# Nanobody mutations on a flavodoxin-domain surface

The site in question poses a mixed chemical problem. Greasy side chains on helices and loops offer a surface for aromatic and aliphatic groups, but lysines, arginine and glutamates are scattered around them. A binder has to bury its hydrophobic groups without stranding a charge or setting it beside its like.

The target is a flavodoxin domain-containing protein from *Neglectibacter timonensis*; domains of this family typically carry a flavin cofactor. The binder is a nanobody. Everything said here about structure or binding is computed, and none of it has been measured at the bench.

Each step tries one or more mutations on the best design so far, called the parent. Numbering is sequential along each chain shown, not a standard antibody scheme.

Target sequence: MKTLILYHSKTGFTERYAKWLAEALQGDCVPFQNRRKIDLSLYDRVVFGAGCHAGTIRKLKWLKDNLPKLAGKRVAVFCTGAMPPGSPEIERLLNGSFTPEEQNRLRAFYLWGGINYERMGLADRTLMSIFRKMLNKEQWEEQKEMAKAIAKSFDRTNPAYLEPLKEYLRADP

Starting nanobody, the first parent: QVQLVESGGGLVQAEGSLRLSCLVSGDIFSLIGIGWYRQAPGKQREFVARIFFDVFIFYADSVRGRFTISKDNSKKTLYLQMGSLQPEDTAVYYCRLIGLDDYWGQGTQVTVSS

A model of the two together, with the target as the first chain:
Amino acid sequence: MKTLILYHSKTGFTERYAKWLAEALQGDCVPFQNRRKIDLSLYDRVVFGAGCHAGTIRKLKWLKDNLPKLAGKRVAVFCTGAMPPGSPEIERLLNGSFTPEEQNRLRAFYLWGGINYERMGLADRTLMSIFRKMLNKEQWEEQKEMAKAIAKSFDRTNPAYLEPLKEYLRADP
Amino acid sequence: QVQLVESGGGLVQAEGSLRLSCLVSGDIFSLIGIGWYRQAPGKQREFVARIFFDVFIFYADSVRGRFTISKDNSKKTLYLQMGSLQPEDTAVYYCRLIGLDDYWGQGTQVTVSS
């Protein structure tokens, strides 16, 4: 059983999960910029990994455009983000990212990553600054705690978060 | 160039429901955030509900569980579904676009009678 792990990573968290997963599954780990060199017909399982950006999963259009070529294969998506597992924003992100028809053809997972302001681009950094300012103006404890949580770079990656994804990929048809 | 137009206000009895709409003109509806604020007579304007990045939704404690904020990006419209309305919800409700610049609508009156 041959596994492809294709990932897009700007700040490194998605890449780290992709490499951990490829080691665990003996899969081919390919960065998104090399996607045109891939022969999808060689793979039984396809994993697409990307970071979250302003309420979206990056590069998802590529995956959706290629879903017909993935018929009969087990398809998983993972996205990495700054929100702790169980946050309601995660469910809204995943539900907003896929139609019901697409959800029948793939399984999506959220992996806790982090924030790396030092590697973040200017536009993303500016949006985060505005978001943080608004959170700090609010008197509600939930918003104040979120503002503190995203104030500095942090890393919450943990290979244990891959276990449900590995179980899905290893499951019998 | 950016205009926000609220509608859907009116008079409603206590425990009733009302749905407010905010139509955003211009090309910036899907920016950072958008939300609802209200101002009761003699009081300061207060936060009601807000959406950031289409996924971060926040409510004031006084409306949590009774009000639902949502948006339709294709129609450039923000909604506030208000349920279990009480006289203390009486206020002018304002739509606010949050981004590089602040944009406010002119407001829509909501009056809840006993």

## p.Val55Gly

p.Val55Gly likely makes the nanobody a much looser binder than the parent, which stays as it was. Val55 sits in CDR2, where it packs against the target's Gly55, Arg92 and Leu93 while its backbone hydrogen-bonds to Arg92. The model gives no trustworthy placement for Gly55 of the binder, so its new contacts can't be read. A plausible reason is that glycine has no side chain to fill the space valine occupied.

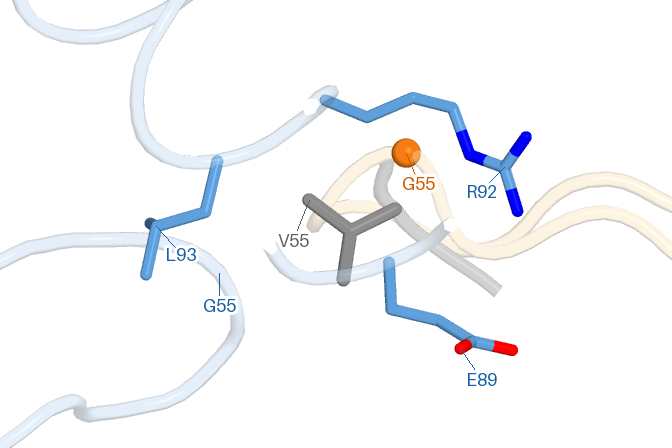
Close-up of p.Val55Gly laid onto the earlier design's pose, with the old side chain gray, the new one orange and target residues Gly55, Glu89, Arg92 and Leu93 blue. Only one of the repeated predictions is pictured each time, with dashes for its possible hydrogen bonds; the text goes by what most predictions agree on, which may be fewer bonds.

## p.Phe53Ile + p.Phe56Leu

With p.Phe53Ile + p.Phe56Leu, the predicted hold of the binder on the target loosens greatly, and the parent is kept. Both residues are in CDR2. In the parent, Phe53 lies against the target's Ala54, Leu127 and Phe131, and Phe56 against Met83, Glu89, Phe131 and Met146. Neither replacement is placed reliably. Both swap a flat aromatic ring for a smaller aliphatic chain, which may cost buried surface, but the step can't say which one matters more.

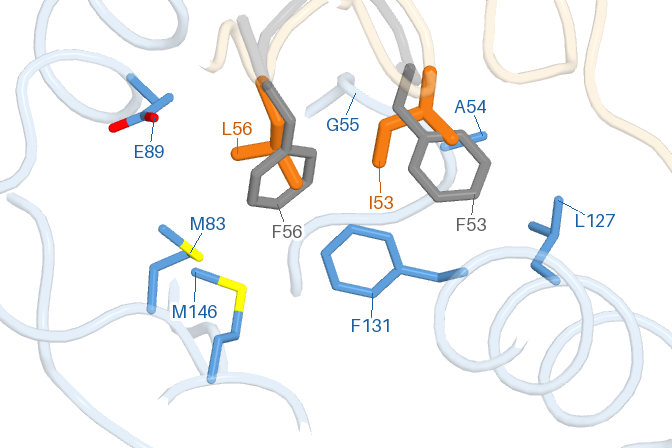
Close-up of p.Phe53Ile + p.Phe56Leu beside target residues Ala54, Gly55, Met83, Glu89, Leu127, Phe131 and Met146.

## p.Ile32Ser

From what the model says, p.Ile32Ser likely enhances binding, and the variant becomes the new parent. Ile32, in CDR1, packs on the target's Leu127 and Ile130. Ser32 is small and polar and keeps no steady contact with the target. The contacts therefore don't explain the gain; on paper the mutation only gives something up.

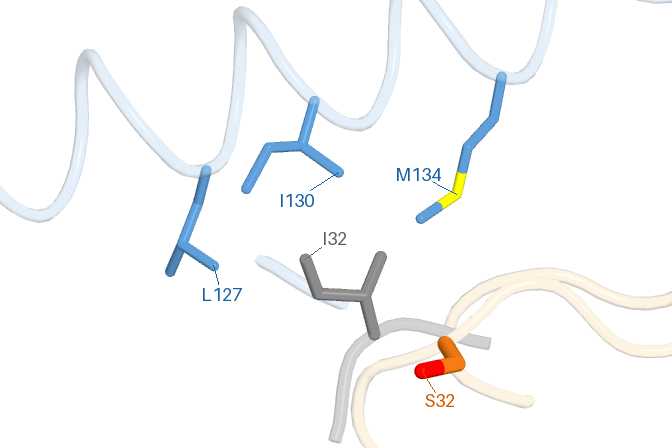
Close-up of p.Ile32Ser near target residues Leu127, Ile130 and Met134.

## p.Gly33Phe + p.Phe56Tyr

Provided p.Gly33Phe + p.Phe56Tyr is present, the binder's hold on the target is expected to loosen, so the Ser32 parent remains. Gly33, in CDR1, scarcely meets the target's Met134, whereas Phe33 reaches Leu127, Ile130 and Phe131. Tyr56 keeps all the neighbors of Phe56. Elsewhere, the binder's Tyr37 loses a hydrogen bond to Glu138, Phe58 leaves Leu135 and Asp61 leaves Trp140. Perhaps the bulk of Phe33 disturbs these contacts, but the two mutations aren't separated.

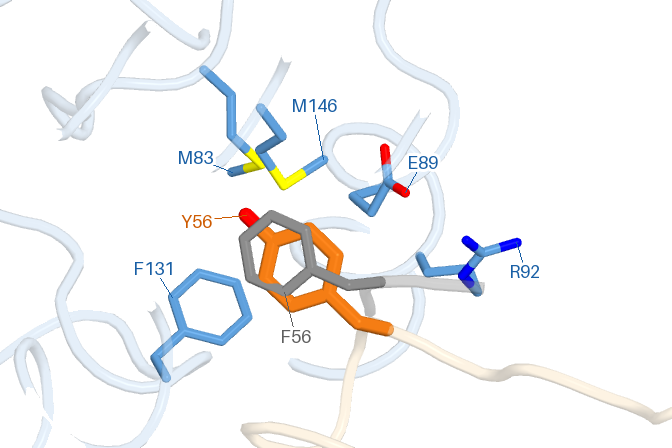
Close-up of p.Phe56Tyr with target residues Met83, Glu89, Arg92, Phe131 and Met146.

## p.Leu100Ile

The predicted affinity of the p.Leu100Ile variant, set against the parent, comes out even, and the parent is unchanged. Leu100, in CDR3, packs on the target's Ile130, while Ile100 only grazes it. The two side chains are equally greasy and the same size, which may be why so little changes.

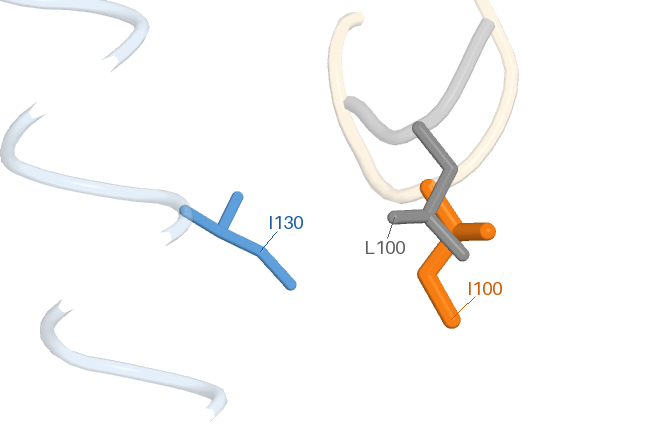
Close-up of p.Leu100Ile next to target residue Ile130.

## p.Phe52Leu

p.Phe52Leu likely makes the nanobody a much looser binder than the parent, which is retained. Phe52 is a CDR2 residue set against the target's Phe131 and Met134. The model can't place Leu52 with confidence, so its contacts are unknown. Losing the aromatic ring beside Phe131 and Met134 is a reasonable suspect.

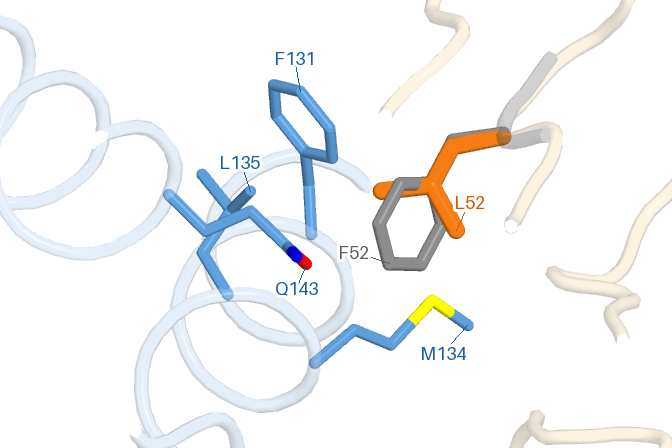
Close-up of p.Phe52Leu with target residues Phe131, Met134, Leu135 and Gln143.

## p.Arg96Gln

With p.Arg96Gln, the binder's predicted hold on the target is unchanged, and the parent carries on. Arg96, in CDR3, has a mixed position: it forms a salt bridge with the target's Glu138 but also sits close to Lys137, which has the same charge. Gln96 is neutral and makes only slight contact with Lys137. The lost attraction and the relieved repulsion may roughly cancel.

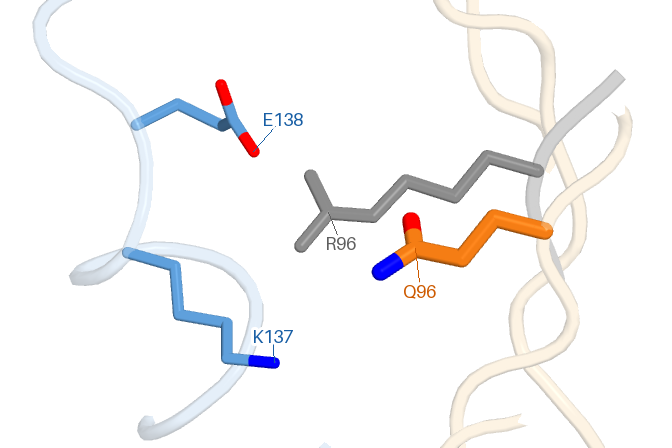
Close-up of p.Arg96Gln near target residues Lys137 and Glu138.

## p.Phe52Arg

From what the model says, p.Phe52Arg likely diminishes binding by a large margin, so the parent stands. The position is again Phe52, against the target's Phe131 and Met134. Arg52 gets no dependable placement. A charged side chain is a poor match for a greasy pocket wall, which may be the trouble here.

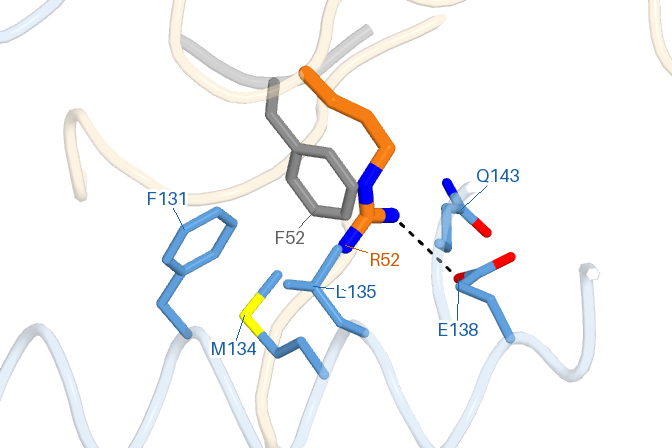
Close-up of p.Phe52Arg with target residues Phe131, Met134, Leu135, Glu138 and Gln143.

## p.Val55Ile + p.Arg96Leu

Provided p.Val55Ile + p.Arg96Leu is present, the binder's hold on the target is predicted to tighten greatly, and this variant becomes the parent. Ile55 keeps valine's contacts with the target's Gly55, Glu89, Arg92 and Leu93, along with the backbone hydrogen bond to Arg92, and adds Met83. Leu96 gives up the salt bridge with Glu138 and packs on Lys137 instead.

Elsewhere, the binder's Phe53 gains Leu127, Phe58 gains Met134 and the backbone of Gly99 hydrogen-bonds to Lys133; Arg50 no longer packs on Glu138, and Arg64 loses its salt bridge with Glu142. The extra aliphatic bulk may help, but the two mutations came together and can't be credited separately.

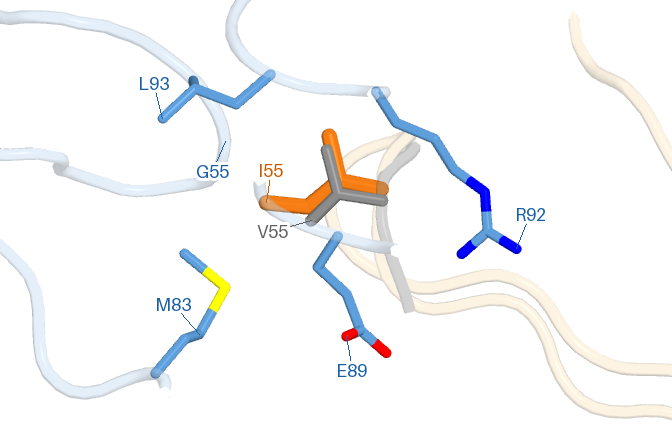
Close-up of p.Val55Ile with target residues Gly55, Met83, Glu89, Arg92 and Leu93.

## p.Leu31Phe

The predicted affinity of the p.Leu31Phe variant, set against the parent, comes out even, and the parent is kept. Leu31, in CDR1, has only a glancing contact with the target's Leu127, and so does Phe31. The larger ring finds nothing more to hold, which fits the flat result.

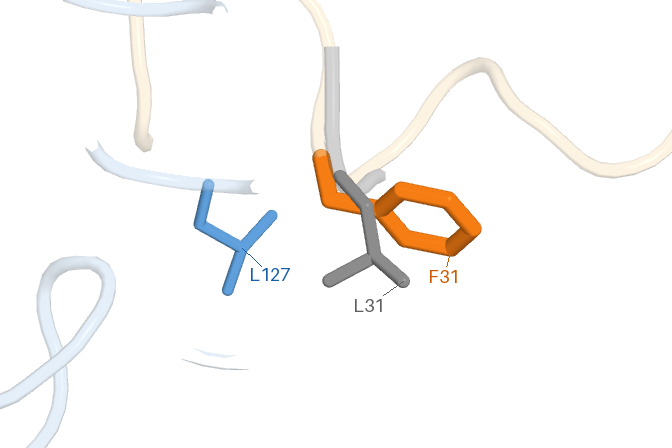
Close-up of p.Leu31Phe beside target residue Leu127.

## p.Arg50Tyr

p.Arg50Tyr likely makes the nanobody a looser binder than the parent, which stays in place. Arg50, in CDR2, packs on the target's Met134, forms a salt bridge with Glu138 and hydrogen-bonds to Gln143. Tyr50 still packs on Met134 and Glu138, but the salt bridge and the hydrogen bond are gone. Losing the positive charge opposite Glu138 probably accounts for some of the cost.

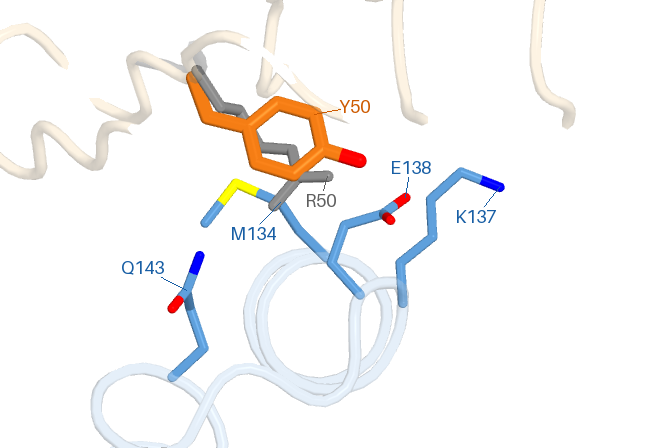
Close-up of p.Arg50Tyr with target residues Met134, Lys137, Glu138 and Gln143.

## p.Phe52Leu, on the current parent

With p.Phe52Leu tried again on the improved parent, the binder's predicted hold on the target loosens greatly, and the parent is not replaced. This time the model does place Leu52: it drops Ile130, keeps Phe131 and Met134, and picks up Leu135. Around it, the binder's Arg50 and Phe58 both leave Met134, and Leu96 leaves Lys137, while Phe53 gains Phe131 and Arg64 regains a salt bridge with Glu142. Leucine is greasy enough, so the missing size and aromatic ring look like the likelier problem.

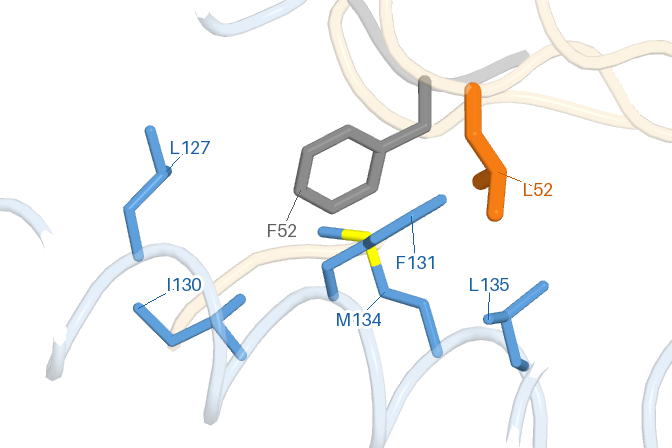
Close-up of p.Phe52Leu on the later parent, with target residues Leu127, Ile130, Phe131, Met134 and Leu135.

## p.Phe53Met + p.Asp102Ser

From what the model says, p.Phe53Met + p.Asp102Ser likely diminishes binding by a large margin, leaving the parent as it was. Met53 keeps phenylalanine's contacts with the target's Ala54 and Leu127. In CDR3, Asp102 forms salt bridges with Lys133 and Lys137, while Ser102 hardly meets Lys133. The binder's Ile55 also loses Met83. The lost negative charge facing two lysines is the clearest change, though the pair leaves the blame shared.

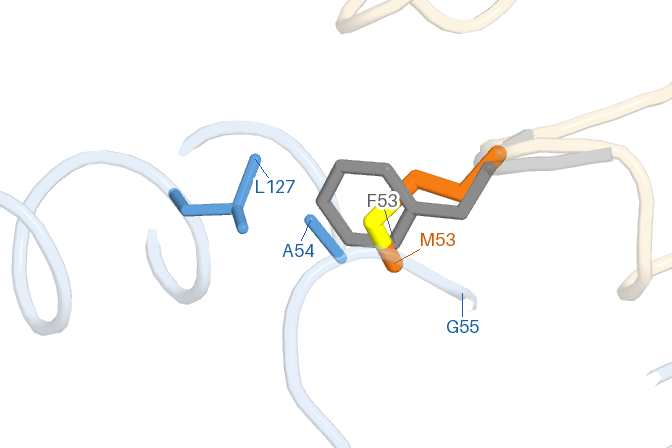
Close-up of p.Phe53Met with target residues Ala54, Gly55 and Leu127.

## p.Arg50Phe

Provided p.Arg50Phe is present, the binder's hold on the target is expected to loosen greatly, so the parent remains. Phe50 still packs on the target's Met134, but the salt bridge with Glu138 and the hydrogen bond to Gln143 disappear. As with tyrosine, a ring doesn't replace the positive charge, and phenylalanine has no polar group to offer either.

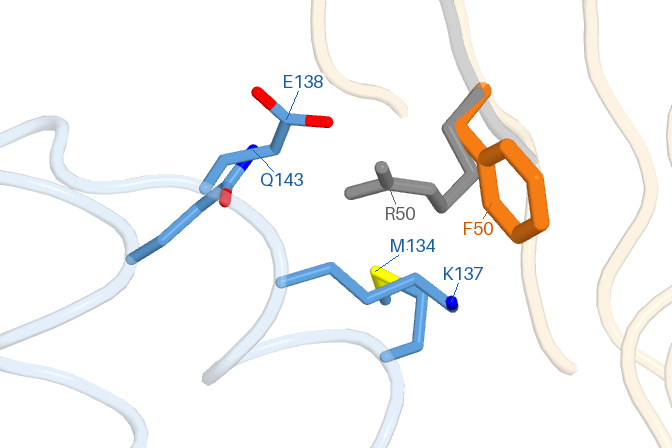
Close-up of p.Arg50Phe with target residues Met134, Lys137, Glu138 and Gln143.

## p.Gly99Asp

The predicted affinity of the p.Gly99Asp variant, set against the parent, comes out ahead, and the variant becomes the parent. Residue 99, in CDR3, hydrogen-bonds to the target's Lys133 through its backbone both before and after. In CDR1, the binder's Phe29 now packs on Thr126, Leu127 and Ile130. In exchange, Arg50 loses its hydrogen bond to Gln143, and Phe58 leaves Leu135 and Glu142. A negative charge near Lys133 may be welcome, though no salt bridge between them appears.

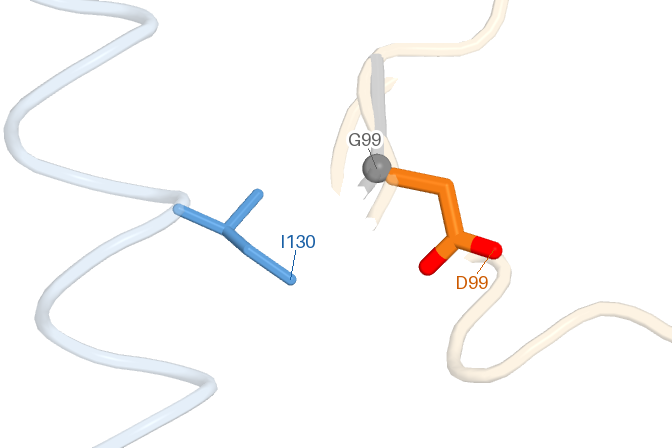
Close-up of p.Gly99Asp with target residue Ile130.

## The best design

The overall best is this last parent, which carries p.Ile32Ser + p.Val55Ile + p.Arg96Leu + p.Gly99Asp and is predicted to bind far better than the starting nanobody.

Best nanobody: QVQLVESGGGLVQAEGSLRLSCLVSGDIFSLSGIGWYRQAPGKQREFVARIFFDIFIFYADSVRGRFTISKDNSKKTLYLQMGSLQPEDTAVYYCLLIDLDDYWGQGTQVTVSS

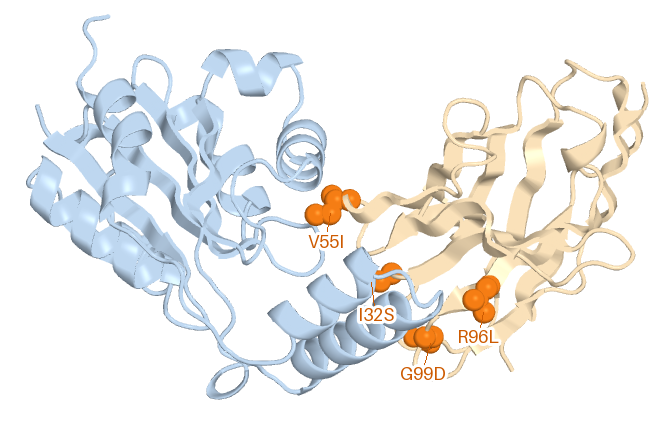
The whole complex, with the target pale blue, the binder pale orange and the side chains that differ from the start shown as orange spheres.

## What this target wants from a binder

The predictions favor a CDR2 that presents large hydrophobic groups. Position 52 has the clearest demand: phenylalanine, set against the target's Ile130, Phe131 and Met134, beats both leucine and arginine. Position 55 wants a branched aliphatic chain near Arg92 and Leu93; glycine fares badly, and isoleucine looks good, though it arrived together with Leu96. Phenylalanine at 53 and 56 also seems worth keeping, but its replacements were only tried in pairs.

Charge matters in particular places. Arginine at 50 is favored opposite Glu138, and neither tyrosine nor phenylalanine makes up for it. Aspartate at 102 faces Lys133 and Lys137 and is probably best left alone, although its loss was tested only alongside a change at 53. Aspartate at 99 is preferred to glycine. At 96, beside Lys137, arginine isn't essential: glutamine does as well, and leucine appears in the best design.

In CDR1, serine at 32 is favored over isoleucine for reasons the contacts don't show, and filling position 33 with phenylalanine looks risky. Positions 31 and 100 tolerate a swap between similar greasy residues. Above all, the predictions advise against shrinking or charging position 52, emptying position 55, or removing the positive charge at 50.